# A nanobody against a PA14 domain-containing protein

The target, a PA14 domain-containing protein from Hyphomicrobiales: MHRRHAIIALCTLLAAPLSAAAQTPIAGLKPADPQPTADKLAAGLAVNYHFDFTTNISKLNENGKTVGAPITHLEWDMGSGKVLTSDKDDGVQAHIFGFIRFPAPGTYVFEVNSNDGVRLEIGGKKIWEDGDVHADRLSPAIPVAVPSAGLYPIKILYFERKNTATLEVFWALPGGKRSSIPADAIVHLKR

The starting nanobody: QVQLQESGGGLVQAGGSLRLSCAASGYTSSIYAMGWYRQAPGKEREFVAAIDNDGITFYADSVKGRFTISRDNAKNTVYLQMNSLKPEDTAVYYCAAFRVGDDASTYWGQGTQVTVSS

Computed backbone of the complex, before any changes:
């Protein structure tokens, strides 16, 4: 998108493209192996918290010692209030983990809105990262090639420094429009 | 191999109801989820609904609240109850069965026509 050095001559070919990351589906996702059975699963994603300030996702402490109540949905517009299931308003670092259900193979489209920083990983692949301090910022549409139905590991690293907090993850099923991820689609191993 | 046989399509007036059935046979123990897709003339096949082995249901936004997917595990059969049908629901409806694995395997039925007249 930046520059053209011979402008215009290749419209049919050079109408190339939009962001390659937004156009080319992320591939190579691995389902959980073995697939967890229902008797070992609980609703929502597990979360561990570390309470300290950070300004970049790369410095987030993934080994936080405070176990939070499960994250039962992925649409959190938290204002200046408590961050996720924690009892803190500020200086929250969250390691959210478990599994996401894909009912069918195909290209899903993800969108992530975050304030402050976030990293989303599914099936061992980084789907999105916006890891600095910032106000609400929506990712581009992110096509993701899901190779088969089943449960896939999911990890969300998220931090909120100060003021308002937002964490929203949306998907579109193959051939569908953007929608909420159903609560029943996220689970974790019983702790 | 898995074979899928759909039934229950037909012609119905707008606002009406139909119930589609899909019976699975063959090596069904490998199936994780079953569901329905549809394809209208000149359009791409689109997801409608799915139900997994744990009974978790998924719906396209365009059908949520009007369609209900269910499963009879004893018969390896899934059903799609379609209520409040609209002309835009007109399509060939395909049953699908999905496995877990790196080589995505999807089994398809032959399709059943649903036509909703205004």
């Amino acid at each position: 998108m930046h520059r053209r050095h011979a402008i215009i001559a290749l419209c049919t070919l050079l109408a190339a493209p939009l962001s390659a990351a937004a156009q080319t589906p992320i591939a190579g996702l691995k389902p959980a192996d073995p697939q967890p059975t229902a008797d070992k699963l609980a609703a929502g994603l597990a979360v561990n918290y570390h309470f300290d300030f950070t300004t970049n996702i790369s410095k987030l402490n993934e080994n936080g010692k405070t176990v939070g109540a499960p994250i039962t949905h992925l649409e959190w517009d938290m204002g200046s209030g408590k961050v996720l299931t924690s009892d803190k308003d500020d200086g929250v670092q969250a390691h959210i983990f478990g599994f996401i259900r894909f009912p069918a193979p195909g290209t899903y489209v993800f969108e992530v809105n975050s304030n402050d920083g976030v990293r989303l990983e599914i099936g061992g692949k980084k789907i999105w990262e916006d890891g600095d301090v910032h106000a609400d910022r929506l990712s581009p549409a992110i096509p993701v090639a899901v190779p088969s139905a089943g449960l896939y590991p999911i990890k969300i690293l998220y931090f909120e420094r100060k003021n308002t907090a937002t964490l929203e993850v949306f998907w579109a099923l193959p051939g569908g429009k953007r929608s909420s991820i159903p609560a029943d689609a996220i689970v974790h191993l019983k702790r | 191999q898995v074979q899928l046989q759909e039934s229950g399509g037909g012609l119905v007036q707008a606002g009406g109801s139909l119930r589609l059935s899909c019976a699975a046979s063959g090596y069904t123990s490998s199936i994780y989820a079953m569901g329905w897709y549809r394809q209208a003339p000149g359009k791409e096949r689109e997801f409608v609904a799915a139900i997994d082995n744990d009974g978790i249901t998924f719906y396209a936004d365009s059908v949520k609240g009007r369609f209900t997917i269910s499963r009879d595990n004893a018969k390896n059969t899934v059903y799609l109850q379609m209520n409040s049908l609209k002309p835009e629901d007109t399509a060939v409806y395909y049953c699908a069965a999905f496995r877990v694995g790196d080589d995505a395997s999807t089994y398809w039925g032959q399709g059943t026509q649903v036509t909703v007249s205004s």

The site is formed by target loops and strands, including the stretches from Lys30 to Gln35, Arg101 to Pro105 and Ser148 to Gly150, along with Trp171 and Leu173. All three CDR loops of the binder reach it. Numbering runs sequentially along each chain, without an antibody scheme.

Every structure and binding outcome here is computed, with no experiment behind it. Each variant is compared with its parent, the best design up to that point.

## Contacts around the target's Ser148 and Arg101

Aspartate in place of the binder's Gly101 is expected to impair recognition of the target. True? Yes, predicted recognition falls sharply. The parent's glycine, in CDR3, hydrogen-bonds through its backbone to the target's Ser148, whereas the variant has no reliable pose. A side chain may crowd this close approach or restrict the shape of the loop.

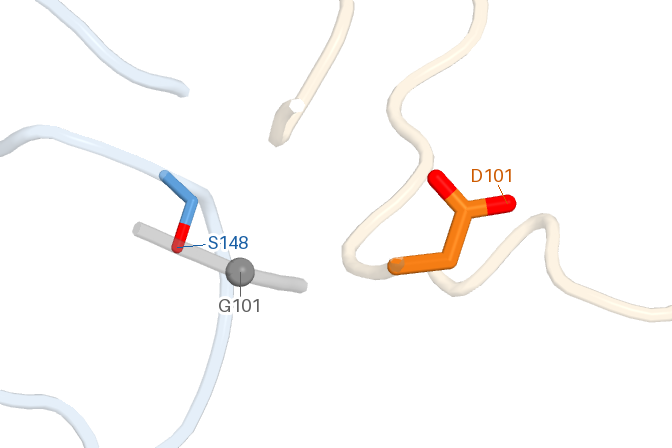
Aspartate in place of Gly101 near the target's Ser148, laid onto the parent's pose, with the old residue gray, the new one orange and the target blue. In every panel, a dashed line is a polar contact in that particular model; the text follows the consensus of the predictions, so the two can differ.

Is the binder's predicted fit improved by aspartate in place of Tyr32, lysine in place of Phe58 and valine in place of Phe98? It appears not; modelled binding is far worse, with no dependable placement. In the parent, Tyr32 lies against the target's Ala149 and Gly150, Phe58 against its Arg101, Pro103 and Trp171, and Phe98 against its Ala104 and Pro105. Losing three rings probably removes much nonpolar contact, though no single substitution can be blamed.

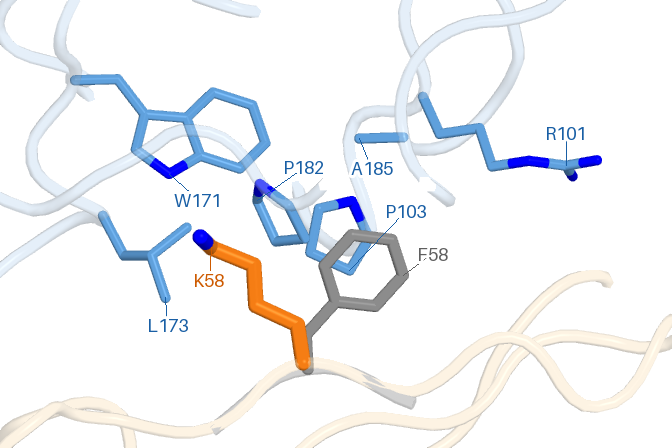
Lysine in place of Phe58, laid onto the parent's pose, near the target's Arg101, Pro103 and Trp171.

True or false: tyrosine in place of the binder's Phe58 changes predicted binding very little. False; it deteriorates greatly, and the pose becomes uncertain. This CDR2 ring gains only a hydroxyl. The space among the target's Arg101, Pro103 and Trp171 may offer that group neither room nor a hydrogen-bond partner.

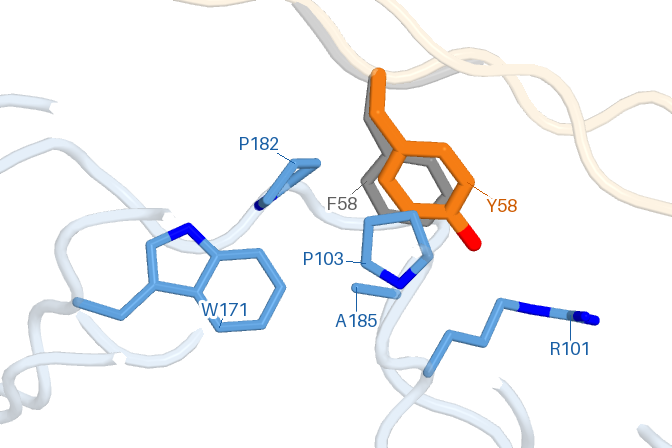
Tyrosine in place of Phe58, overlaid on the parent's pose, with the target's Arg101, Pro103 and Trp171.

Would a binder with asparagine in place of Asp52, tryptophan in place of Phe58 and tyrosine in place of Phe98 be expected to bind better or worse than the parent? Far worse, and it cannot be placed with confidence. Asparagine lacks the charge behind Asp52's salt bridge to the target's Arg101, and both aromatic side chains grow. Lost attraction, crowding or both could be responsible.

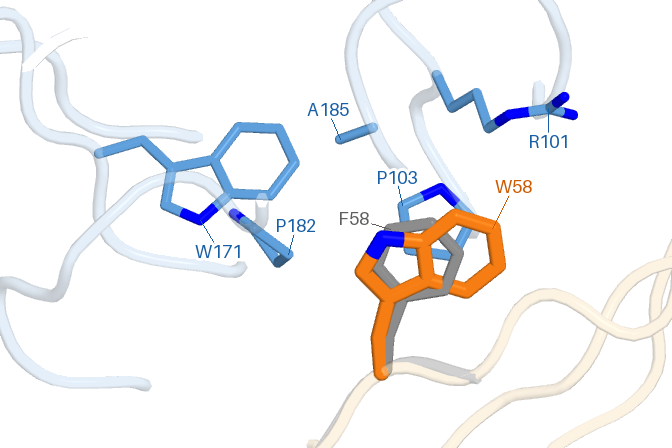
Tryptophan in place of Phe58, set on the parent's pose, beside the target's Arg101, Pro103 and Trp171.

Would glycine in place of the binder's Asp54 hurt its modelled hold on the target? Yes, it is predicted to hurt, and the docking becomes unreliable. Asp54 joins Asp52 in forming salt bridges from CDR2 to the target's Arg101. Glycine removes one of these and loosens the backbone, so a single aspartate may not hold the arginine as well as the pair.

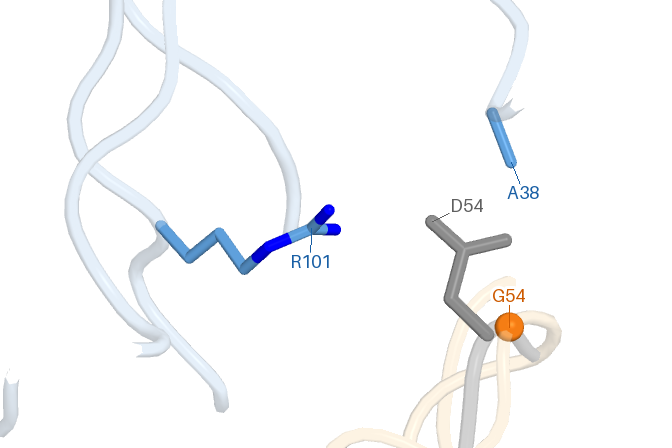
Glycine in place of Asp54, with the target's Ala38 and Arg101.

## CDR3 and the neighboring aromatic contacts

Leucine in place of the binder's Phe98 should impair recognition of the target. True? It is: predicted recognition is much poorer, and no trustworthy pose emerges. The parent's CDR3 ring rests on the target's Ala104 and Pro105. Leucine is also hydrophobic, which suggests that this surface needs the breadth of a flat ring, a common partner for proline.

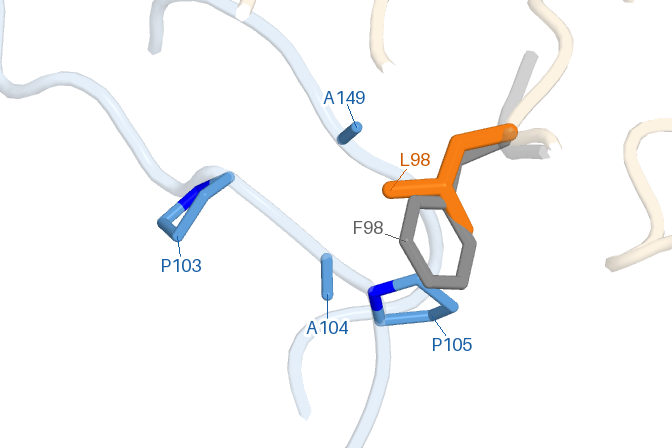
Leucine in place of Phe98, laid onto the parent's pose, near the target's Pro103, Ala104, Pro105 and Ala149.

Does the binder improve in the prediction with glycine in place of Tyr32, arginine in place of Asp102 and proline in place of its own Ala104? It seems not; modelled binding drops steeply and the pose is unresolved. Glycine removes the ring covering the target's Ala149 and Gly150. Arginine puts a positive charge where a salt bridge to the target's Lys30 stood, and proline constrains the loop where alanine met the target's Ser148. Any of these could contribute.

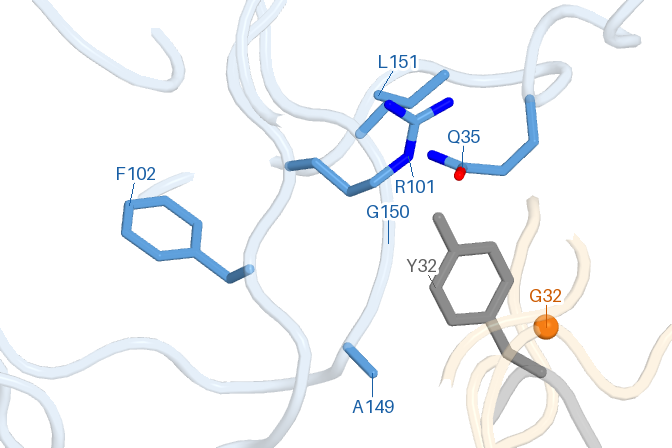
Glycine in place of Tyr32, with the target's Ala149, Gly150 and Leu151.

True or false: isoleucine in place of the binder's Val100 makes little difference to computed binding. False; it worsens, leaving the binder's position in doubt. Valine sits in CDR3 against the target's Pro31 and Gln35. Isoleucine adds just one carbon, so the fit here may be too snug for a longer side chain.

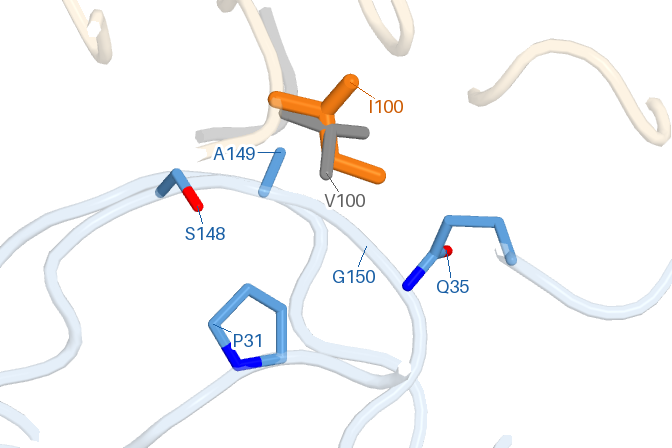
Isoleucine in place of Val100, near the target's Pro31 and Gln35.

Should a binder with glutamate in place of Phe58 bind better or worse than the parent? Much worse, according to the prediction, which gives no secure pose. A negative charge could in principle pair with the target's Arg101, but the ring also covers the target's Pro103 and Trp171. Like the tyrosine variant, this one suggests that the spot prefers a wholly nonpolar side chain.

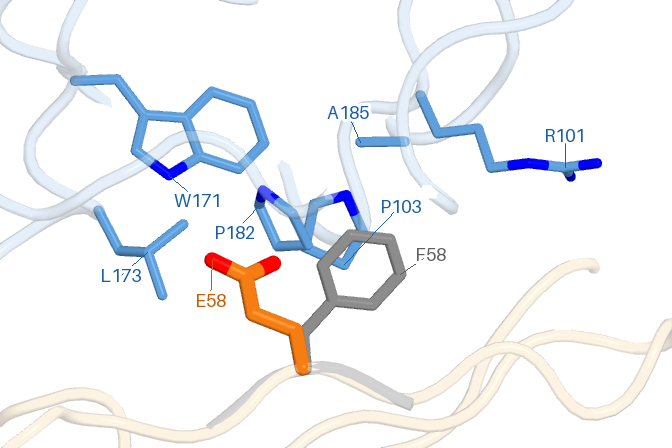
Glutamate in place of Phe58, superposed on the parent's pose, among the target's Arg101, Pro103 and Trp171.

## CDR1 against the target's Ala149 and Gly150

Would phenylalanine in place of the binder's Tyr32 hurt its predicted grip on the target? No, it is expected to help, and this variant becomes the parent. The ring contacts the target's Ala149 and Gly150 just as before, so the contacts alone do not explain the gain. Dropping the hydroxyl may spare the cost of burying a polar group.

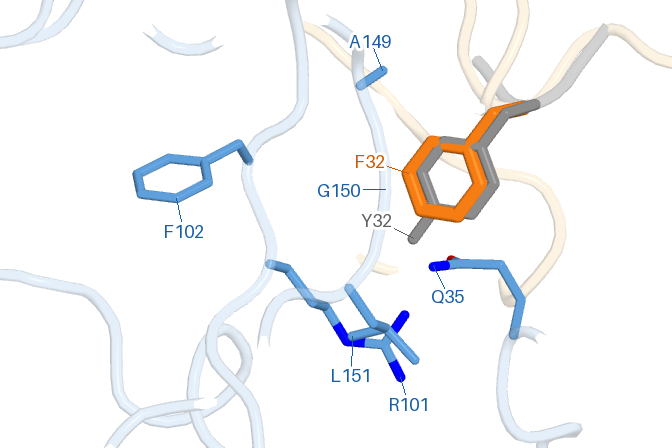
Phenylalanine in place of Tyr32, by the target's Ala149, Gly150 and Leu151.

Leucine in place of the binder's Phe32 would impair modelled recognition. True? Yes, predicted recognition suffers badly, and the complex is no longer well defined. The target's Ala149 and Gly150 offer little side-chain bulk, and a flat ring probably covers them more closely than branched leucine can.

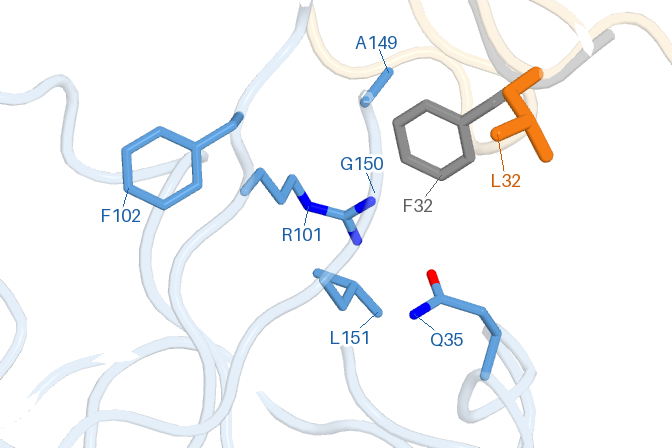
Leucine in place of Phe32, laid onto the parent's pose, near the target's Ala149, Gly150 and Leu151.

Is predicted binding improved by asparagine in place of the binder's Phe32, glutamine in place of its Asp54 and aspartate in place of its Gly101? Apparently not; it is far weaker, without a credible pose. The variant gives up the ring on the target's Ala149 and Gly150 and a salt bridge to its Arg101, and alters the residue bonded to its Ser148. Aspartate at binder position 101 was already costly alone, so the share of the other two is unknown.

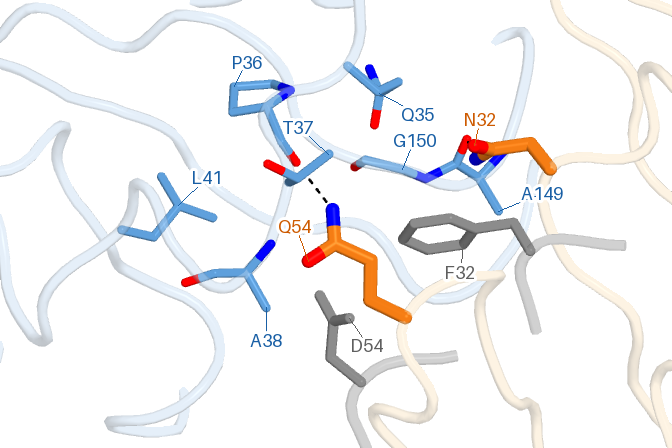
Asparagine in place of Phe32 and glutamine in place of Asp54, with the target's Gln35, Ala38, Ala149 and Gly150.

## The CDR loops near the target's Gln35, Pro36 and Pro103

True or false: arginine in place of the binder's Asn53 leaves predicted binding much as it is. False; it improves greatly, making this the new parent. Asparagine has no consistent contact with the target, while the longer arginine hydrogen-bonds to the backbone of the target's Pro36.

Other contacts shift too. The binder's Phe32 now reaches the target's Leu151, its Asp54 rests against the target's Arg101, and its Asp61 hydrogen-bonds to the backbone of the target's Lys177, while its Ala104 leaves the target's Ser148. The gain may reflect a better seating of the whole binder as well as the new bond.

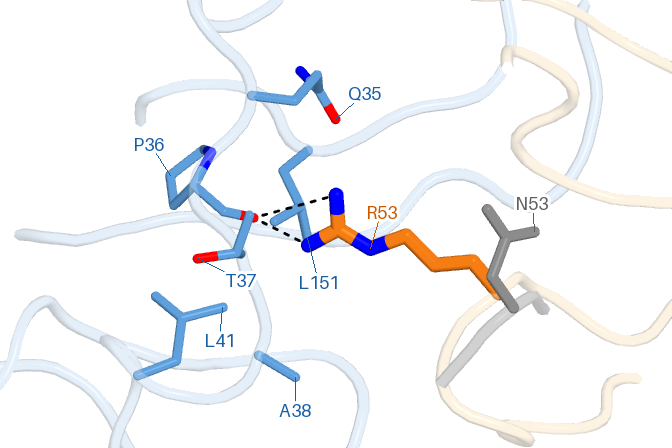
Arginine in place of Asn53, with the target's Gln35, Pro36, Thr37 and Ala38.

Would a binder with glutamate in place of Arg99, proline in place of Val100 and aspartate in place of Thr106 be predicted to bind better or worse than the parent? Better, and all three substitutions are carried forward. Before and after, binder position 99 only grazes the target's Ser148 and Ala149, and position 106 its Pro105. Proline keeps valine's contact with the target's Gln35 but loses that with Pro31. These contacts do not account for the gain. A stiffer or more negative CDR3 might, but the effects cannot be separated.

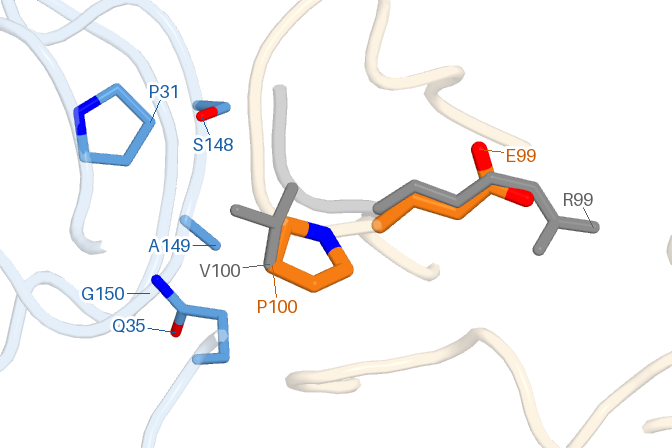
Proline in place of Val100 and glutamate in place of Arg99, near the target's Pro31, Gln35, Ser148 and Ala149.

Would tyrosine in place of Arg53, valine in place of Pro100 and tyrosine in place of Gly101 hurt the binder's modelled attachment? Yes, the predicted loss is large. Tyr53 keeps a hydrogen bond to the backbone of the target's Pro36, and Val100 touches the target's Pro31 and Gly150 as well as Gln35. Tyr101 gives up the backbone bond to the target's Ser148, instead lying against the target's Pro31 and Asp33 and hydrogen-bonding to the latter. The added contacts may come at the price of a distorted CDR3, though the cause is not isolated.

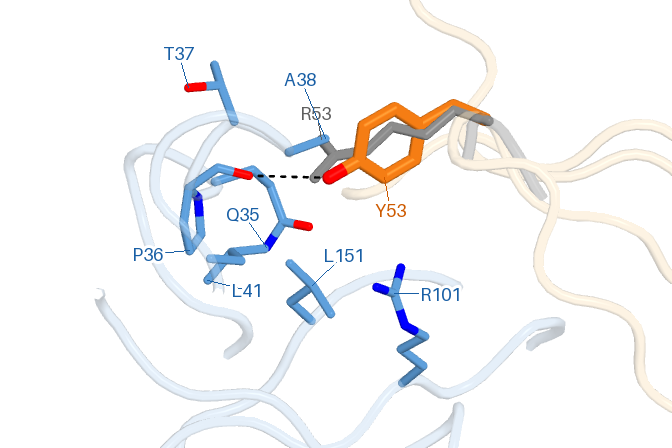
Tyrosine in place of Arg53, with the target's Gln35, Pro36, Thr37 and Ala38.

Tryptophan in place of the binder's Ala33 is predicted to impair recognition. True? Yes, computed recognition is far poorer. The small CDR1 alanine touches the target's Pro103. Tryptophan also reaches the target's Arg101, Phe102, Ala149 and Gly150, but the binder's Phe32 loses its contact with Ala149. The bulky ring probably disturbs a neighbor that was already well placed.

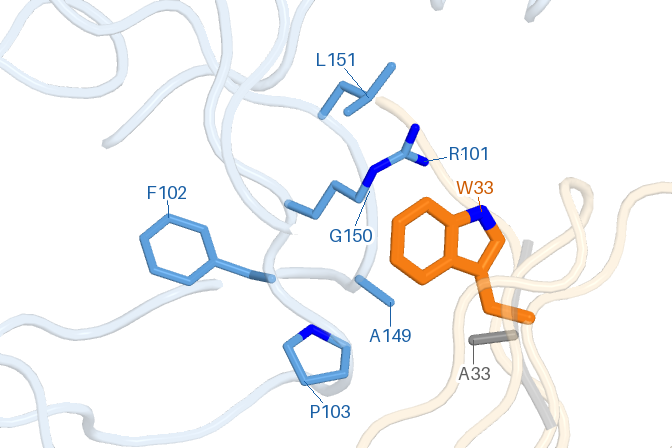
Tryptophan in place of Ala33, among the target's Arg101, Phe102, Pro103, Ala149 and Gly150.

## What the target wants from a binder

The best design carries Phe32, Arg53, Glu99, Pro100 and Asp106. It is predicted to bind far better than the starting nanobody, with a confidently modelled interface.

Its sequence: QVQLQESGGGLVQAGGSLRLSCAASGYTSSIFAMGWYRQAPGKEREFVAAIDRDGITFYADSVKGRFTISRDNAKNTVYLQMNSLKPEDTAVYYCAAFEPGDDASDYWGQGTQVTVSS

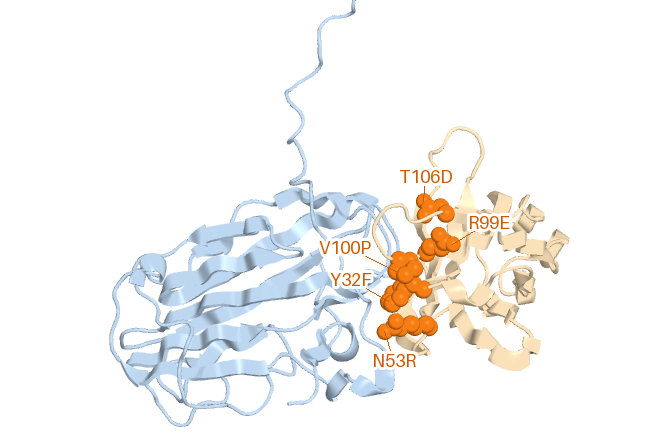
The final complex, with the target pale blue, the binder pale orange and the side chains that differ from the start as orange spheres.

The predictions favor three phenylalanines on the binder: Phe32 over the target's Ala149, Gly150 and Leu151; Phe58 against its Arg101, Pro103 and Trp171; and Phe98 on its Ala104, Pro105 and Ala149. They disfavor leucine at 32 or 98 and tyrosine or glutamate at 58.

In CDR2, they favor Arg53 reaching the backbone of the target's Pro36, flanked by aspartates that pair with the target's Arg101. Of those two, only Asp54 is tested alone. The binder's Phe47 and Ile56 add nonpolar contact with the target's Leu173 and Arg101 respectively, but are never varied.

Elsewhere the predictions favor small residues on the binder: alanine at 33, glycine at 101 for the backbone bond to the target's Ser148, and a compact side chain at 100, where proline is supported only together with Glu99 and Asp106. Extra bulk at these positions is best avoided, since even when it adds contacts, predicted binding falls.